Fitting a two-helix minibinder to a viral DUF1653 protein

A binder at this site has to cover nonpolar side chains that lie among charged and polar groups, on a surface made of helix, strand and loop. Burying the greasy parts is favorable, but any polar group buried with them gives up its water and needs a new partner. The target is a DUF1653 domain-containing protein from Schitoviridae, possibly a single domain of it, and the binder has 86 residues. All structures and binding outcomes here are computed, not measured.

Target: MTPDEIRAVLAPMYKGQIASFKTPDNLIDINFDGVNFNISIKDLIGRASGIDGTKSLKEAVRKVAQYYYPKHGQLYQHINGNIYTIMAIANEHSTRPEYPPTVVYRGENDLVWCKPLENFLRKMKRIK

Starting design: SKEEEKERLEERFYELQQNILGLKIQKRMRKEWMAELKEKIKAGEHAGEHRKLLKQAQRLYRYYEEQLKEAEREREEVRRKLEALS

Backbone model:
């Protein structure tokens, strides 16, 4: 799920609504109480692993998006069938529009590629 | 005023459009998660926990379905009121 899609879920929430996100390794529930996005984090069998919260939509989107970020060694498949290995996330903490978070990944013949995180996530699906 | 009512309805229409988009995403995610949980139950590990999660996902899917129907009905009503004001 991309940050734009996460925003589309969270931005129109009103008091008492619940949003749920299935990420590769965690289940994330967000309960909006009219002021705070209250965040519950569980593992994939439903055991509690954390809590968080924020008043800021932007921060809530960022916090959820982190659970979808590619990590070193993970395998992703492009919609065309090609498989890639994640090397790193460049600019991971950048808030500057000229330095967007960028996925660095290895493909066929050990060729290394990079793509902005949002563009990467649009066409790539984690397989392992 | 008529202009104030029109602006209020246009704002509500936009809010409903955004809410409907979010509900559709939620419904899709629940459907995909239910399918994955069914496979995990067949695999056998943590079957009790996965069955509990499947029931929760099914209840949330129905909740989003109802919310979506309600939001779509309200959007149609707002659209008709806007047409009547034009």
């Amino acid at each position: 799920m991309t940050p734009d899609e996460i925003r589309a879920v969270l931005a129109p929430m009103y008091k008492g609504q619940i949003a749920s996100f299935k990420t590769p390794d965690n289940l994330i529930d967000i309960n909006f109480d009219g002021v705070n996005f209250n965040i519950s984090i569980k593992d994939l069998i439903g055991r509690a692993s954390g809590i968080d919260g924020t008043k800021s939509l932007k921060e809530a989107v960022r916090k959820v998006a982190q659970y979808y970020y590619p990590k070193h060694g993970q395998l992703y498949q492009h919609i065309n069938g090609n498989i890639y290995t994640i090397m790193a996330i460049a600019n991971e903490h950048s808030t500057r529009p000229e330095y967007p978070p960028t996925v660095v990944y290895r493909g066929e013949n050990d060729l290394v590629w990079c793509k902005p995180l949002e563009n990467f996530l649009r066409k790539m699906k984690r397989i392992k | 005023s008529k202009e104030e009512e029109k602006e209020r309805l246009e704002e509500r229409f936009y809010e409903l459009q955004q809410n409907i988009l979010g509900l559709k995403i939620q419904k899709r995610m629940r459907k995909e998660w239910m399918a994955e949980l069914k496979e995990k139950i067949k695999a056998g590990e943590h079957a009790g926990e996965h069955r509990k999660l499947l029931k929760q996902a099914q209840r949330l899917y129905r909740y989003y379905e109802e919310q979506l129907k309600e939001a779509e009905r309200e959007r149609e009503e707002v659209r008709r009121k806007l047409e009547a004001l034009s």

Each step mutates the incumbent, the best design so far, and is compared with it. Residues belong to the binder unless marked as the target's.

Step 1. Glu36, in the first helix, forms a salt bridge with the target's Lys22, while His46, in the loop, rests on the target's Ile45. What does E36H/H46L do?

Prediction: The pair is strongly deleterious, leaving no reliable bound structure. Losing the negative charge opposite the lysine may matter, but either mutation could be responsible.

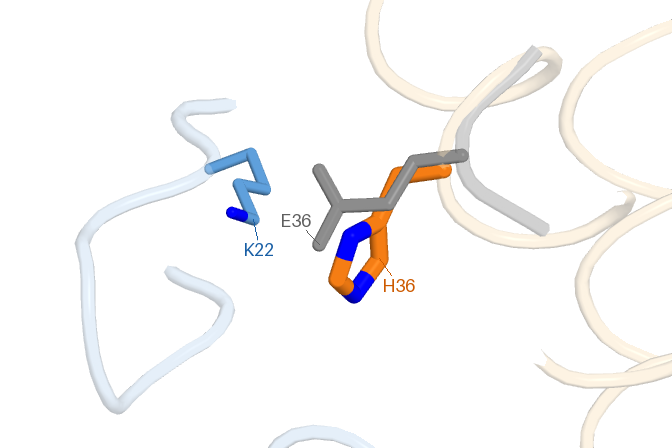
E36H near target Lys22, overlaid on the earlier pose, with the old side chain gray, the new one orange and target residues blue. Here and below, any dashes link polar atoms that lie close in one sampled model; the discussion ignores those that don't recur across predictions.

Step 2. Gly22, in the first helix, only grazes the target's Ala8 and Val9. How does G22V fare?

Prediction: It severely impairs binding, and the binder has no dependable placement. The two helices probably approach too closely here for a branched side chain.

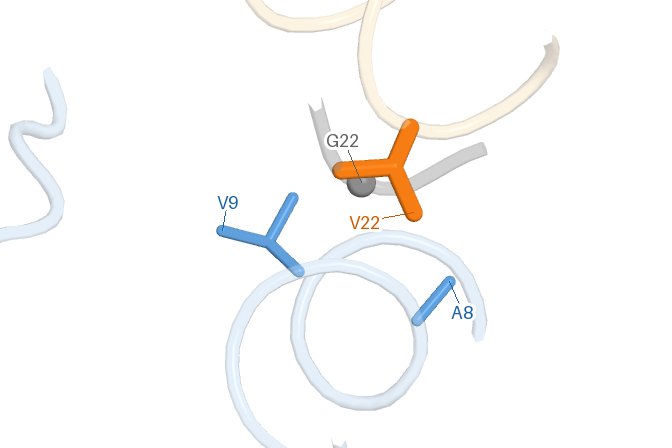
G22V with target Ala8 and Val9.

Step 3. Met29, in the first helix, lies against the target's Met1 and Phe21. What happens with M29F?

Prediction: The mutation is highly deleterious, and no convincing complex forms. A rigid, wholly nonpolar ring may be unable to fit where flexible methionine does.

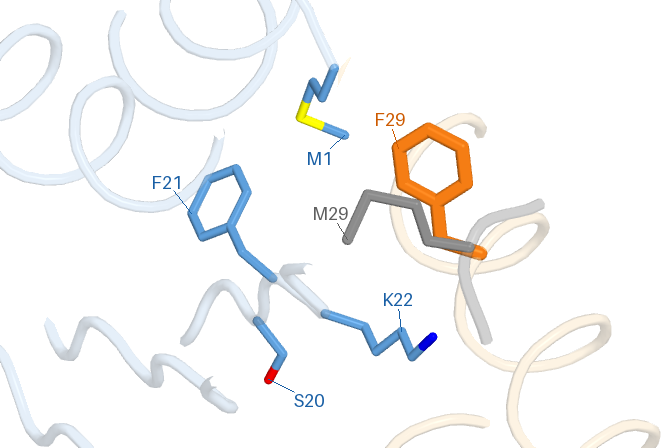
M29F with target Met1, Ser20, Phe21 and Lys22.

Step 4. What about M29R, which sets a long, charged side chain against the same target Met1 and Phe21?

Prediction: This too greatly impairs binding and leaves the pose uncertain. Arginine likely pays heavily for bringing its charge into a greasy patch near the target's Lys22.

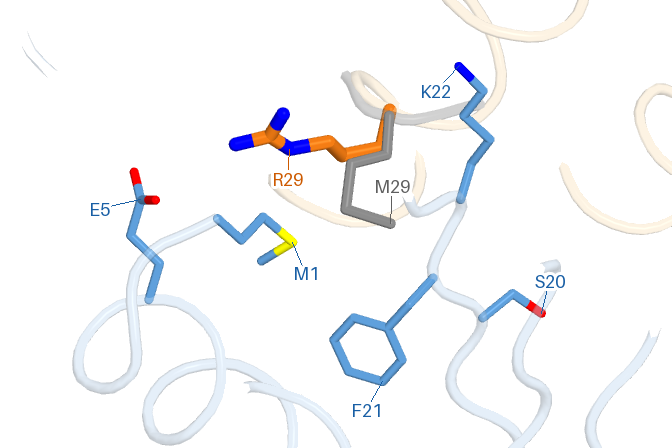
M29R with target Met1, Glu5, Ser20, Phe21 and Lys22.

Step 5. In the first helix, Gln18 touches the target's Pro12 and Ile25 touches the target's Val9. What comes of Q18L/I25W?

Prediction: Together they are strongly deleterious, with no trustworthy bound arrangement. Tryptophan may crowd the target's helix, though its effect cannot be separated from the leucine's.

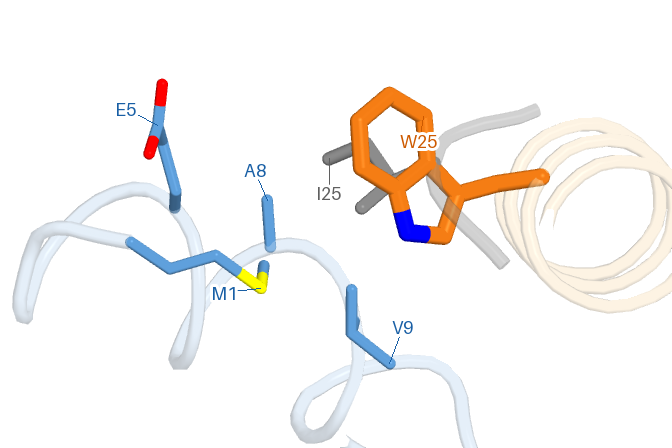
I25W with target Met1, Glu5, Ala8 and Val9.

Step 6. Gln26, in the first helix, packs against the target's Val9 and Ala19 and hydrogen-bonds to the backbone of target Ser20. What is the effect of Q26A?

Prediction: It impairs binding. Alanine only brushes target Val9, and Asn19 replaces Gln18 against target Pro12. Glutamine apparently supplies both the reach and the polar tip needed to meet the target's strand.

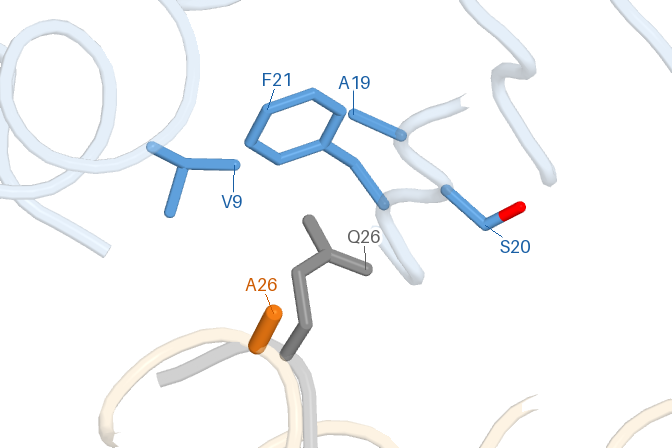
Q26A with target Val9, Ala19, Ser20 and Phe21.

Step 7. Back at Gly22, which just skims the target's Ala8 and Val9, what does G22A do?

Prediction: It is beneficial, and the variant becomes the incumbent. Alanine lightly touches target Ala8, Val9 and Pro12. Elsewhere Ile25 meets target Glu5, Met29 meets target Lys22 and Arg30 hydrogen-bonds to target Ser20, while Gln18 and Tyr64 lose their contacts. A methyl group probably fits the narrow gap, and alanine also favors a helix more than glycine does.

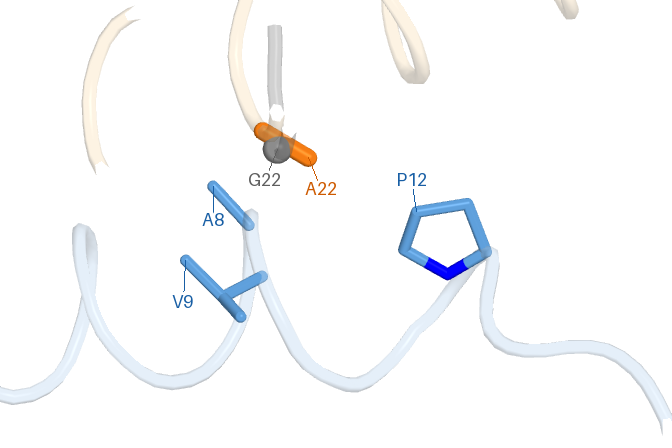
G22A with target Ala8, Val9 and Pro12.

Step 8. Leu53, in the second helix, sits on the target's Leu27 and Ile45. How does L53S compare?

Prediction: Binding is badly impaired. Serine makes no lasting contact with the target, and is presumably too short and polar to cover these two hydrophobic side chains.

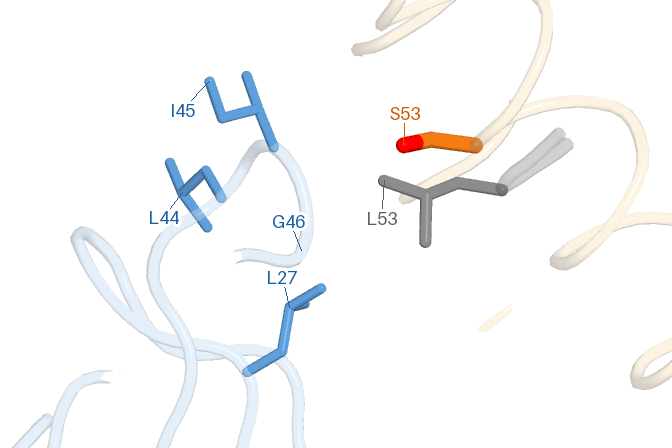
L53S with target Leu27, Leu44, Ile45 and Gly46.

Step 9. Asn19, in the first helix, scarcely reaches the target's Pro12. What follows from N19Q, which adds one methylene?

Prediction: It improves binding and joins G22A in the incumbent. Gln19 packs against the target's Tyr14, probably thanks to its extra length. Ala22 settles onto target Val9, and Gln18 and Tyr64 regain their contacts with target Pro12 and the target Ile18 backbone. A few others lapse, including Arg30's hydrogen bond.

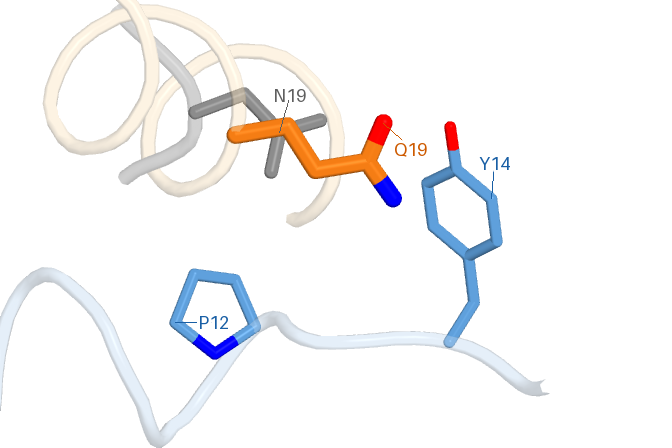
N19Q with target Pro12 and Tyr14.

Step 10. Arg30, in the first helix, lies against the target's Ser20. Does R30K make a difference?

Prediction: It is neutral, so the incumbent keeps arginine. Lysine hydrogen-bonds to both the backbone and side chain of target Ser20, but Gln26 loses its bond to that backbone. The gain and loss may cancel.

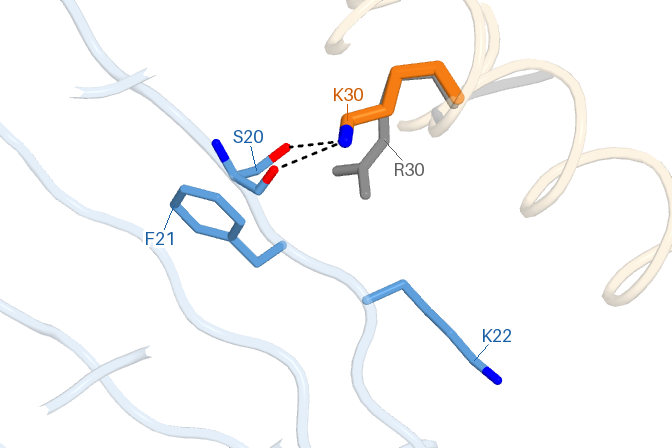
R30K with target Ser20, Phe21 and Lys22.

Step 11. Gln26 still contacts the target's Val9, Ala19 and Ser20 backbone. How does Q26A fare with Ala22 and Gln19 in place?

Prediction: It is strongly deleterious, and this time no credible pose emerges. Two backgrounds now suggest that glutamine's link between the target's helix and strand is important.

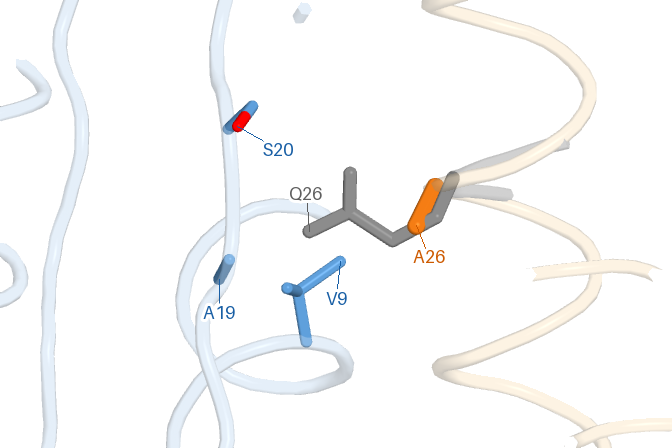
Q26A with target Val9, Ala19 and Ser20, overlaid on the earlier pose.

Step 12. Glu36 pairs with the target's Lys22. What happens when E36D keeps the charge on a shorter side chain?

Prediction: Binding is impaired. The salt bridge survives, but Lys40 comes close to the like-charged target Lys22. Gln18, Gln26 and Gln67 lose contacts, while Leu21 and Arg30 gain them. Aspartate's shorter reach may pull the binder out of position.

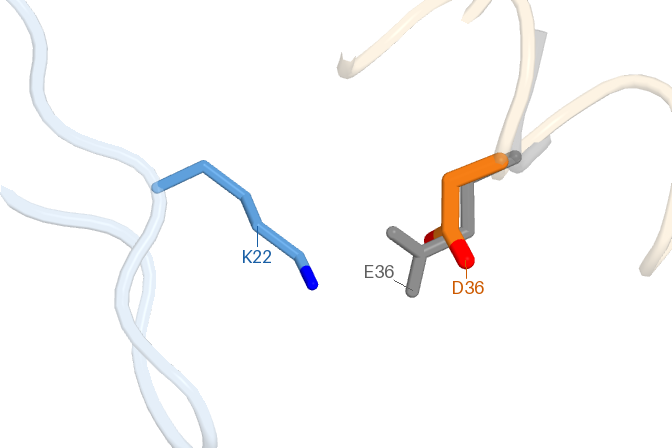
E36D with target Lys22.

Step 13. His46, in the loop, leans on the target's Ile45. What does H46E do?

Prediction: The mutation is highly deleterious. Glutamate holds no stable contact, Leu53 leaves target Leu27, and Tyr64 loses its hydrogen bond to the target Ile18 backbone. A carboxylate is likely a poor substitute for a ring against isoleucine.

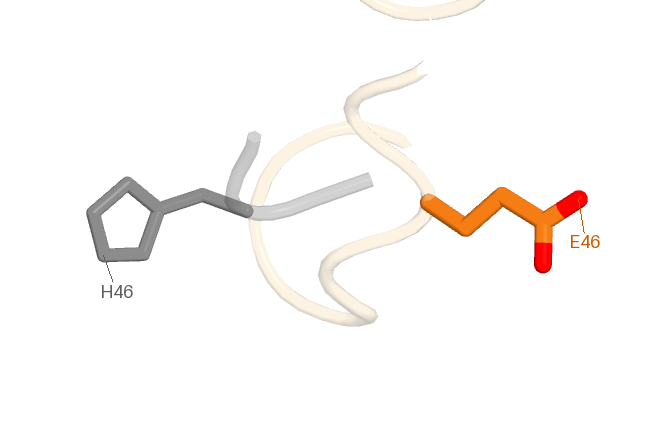
H46E, with the old binder laid onto the new pose and no target residue near enough to draw.

Step 14. Glu49, in the second helix, also touches the target's Ile45. How does the hydrophobic replacement E49L perform?

Prediction: It severely impairs binding. Leucine still packs on target Ile45, but His46 no longer does, and Leu53 loses target Leu27. The first helix also exchanges some contacts. Leucine may disturb its neighbors' packing, though the contacts alone do not explain so large a penalty.

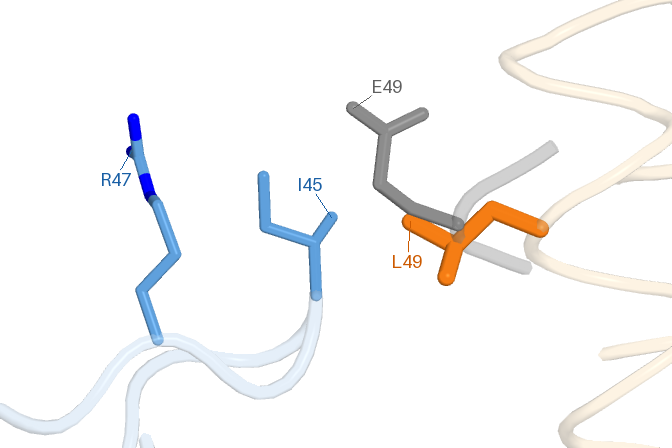
E49L with target Ile45 and Arg47.

Step 15. Ala22 rests against the target's Val9. What is the result of A22L?

Prediction: It is strongly deleterious, with no well-defined complex. Like valine, leucine probably takes more room than the gap between the helices allows.

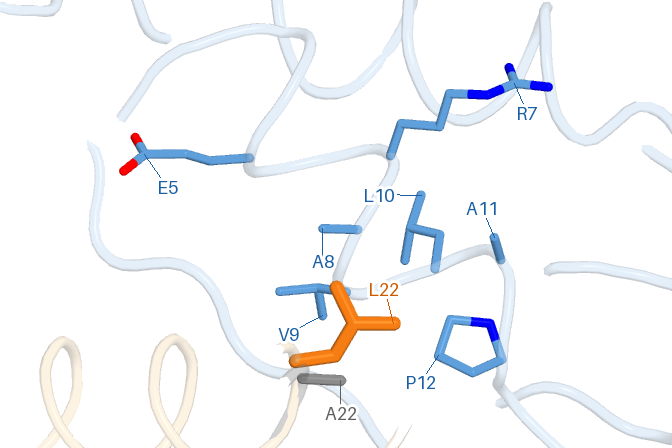
A22L with target Glu5 and Arg7 through Pro12, overlaid on the earlier pose.

Step 16. In the second helix, Leu53 contacts the target's Leu27, Ile45 and Gly46, and Gln67 hydrogen-bonds to the target's Tyr14. What does L53M/Q67N do?

Prediction: The pair impairs binding. Methionine keeps target Leu27 and Ile45 and trades target Gly46 for Leu44, while asparagine retains the hydrogen bond. Farther away, Arg28 loses its salt bridge with target Glu5. The binder may shift, but neither mutation can be singled out.

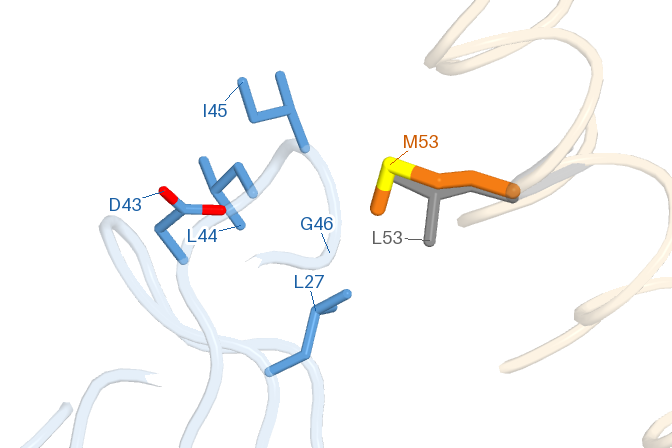
L53M with target Leu27, Asp43, Leu44, Ile45 and Gly46.

Step 17. With Ala22 packed on the target's Val9, what does the hydroxyl of A22S change?

Prediction: The mutation is neutral, and alanine stays. Serine touches target Val9 and Pro12 and hydrogen-bonds to the Val9 backbone, while Tyr64 adds a bond to the target Ser20 backbone. Serine seems small enough to fit, and its hydrogen bond may only repay the cost of burying a hydroxyl.

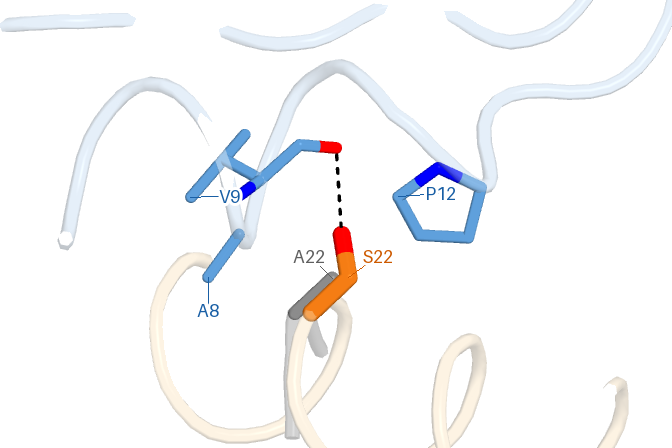
A22S with target Ala8, Val9 and Pro12.

Step 18. Met29 packs against the target's Met1 and Phe21, while Tyr63, in the second helix, has no persistent target contact. How does M29H/Y63N fare?

Prediction: The pair is beneficial, and both mutations enter the incumbent. His29 keeps methionine's partners, adds target Lys22 and hydrogen-bonds to its backbone. Asn63 stays off the target, and Gln67 gains a hydrogen bond to target Gln17. Histidine is smaller than phenylalanine, offers a polar nitrogen and, unlike arginine, is usually uncharged. That makes it a plausible cause, but neither mutation is tested alone.

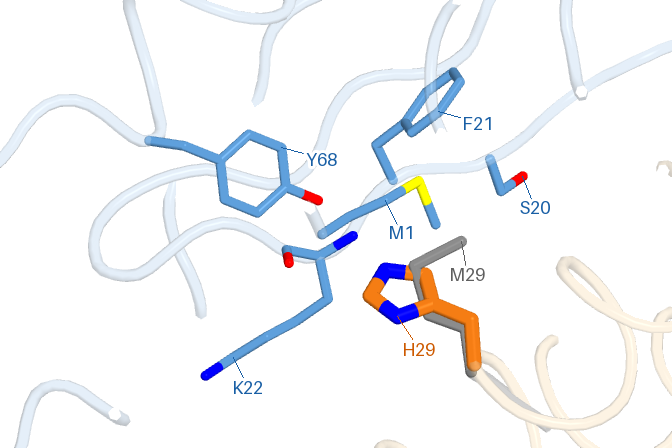
M29H with target Met1, Ser20, Phe21, Lys22 and Tyr68.

Step 19. Arg30 packs against the target's Ser20. What is the effect of R30Y?

Prediction: Binding is greatly impaired. Tyrosine both touches and hydrogen-bonds to target Ser20, and Leu21 gains target Ala8. However, Gln18, Ala22 and Gln26 come off target Pro12, Val9 and Ala19, respectively. The stiff ring may lever the helix away where flexible arginine or lysine can adapt.

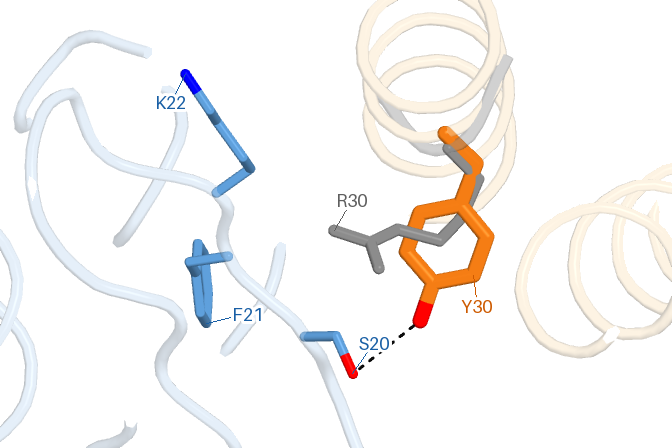
R30Y with target Ser20, Phe21 and Lys22.

The best design overall is the one from step 18, carrying N19Q/G22A/M29H/Y63N. It is predicted to bind far better than the starting design, with a confidently modelled interface.

Final design: SKEEEKERLEERFYELQQQILALKIQKRHRKEWMAELKEKIKAGEHAGEHRKLLKQAQRLYRNYEEQLKEAEREREEVRRKLEALS

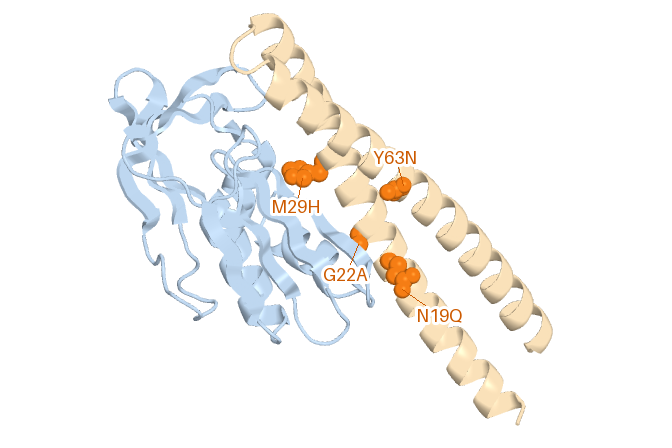
The whole final complex, with the target pale blue, the binder pale orange and side chains that differ from the start as orange spheres.

The predictions favor a first helix that lies close to the target's Val9. Position 22 needs a small side chain, with alanine or serine preferred to glycine, and valine and leucine to be avoided. Around it, Gln18 covers target Pro12, Gln19 reaches target Tyr14, and Ile25 packs on target Met1, Glu5 and Val9. Gln26 spans target Val9 and Ala19, and shortening it to alanine is costly.

Farther along, position 29 accepts methionine or histidine (the latter tested only with Y63N) against target Met1 and Phe21, but not phenylalanine or arginine. Position 30 suits flexible arginine or lysine better than tyrosine. Trp33, never varied, covers target Lys22 and Leu27. Salt bridges run from Arg28 to target Glu5 and from Glu36 to target Lys22, where glutamate is favored over the shorter aspartate.

In the loop and second helix, His46, Glu49, His50 and Leu53 surround the target's Ile45, while Tyr64 and Gln67 hydrogen-bond to the target's Ile18 backbone and Gln17. Here the predictions favor hydrophobic bulk at position 53 and disfavor glutamate at 46 or leucine at 49. Across the site, they favor side chains sized to their space, and disfavor added bulk or new hydrogen bonds that come at the expense of neighboring contacts.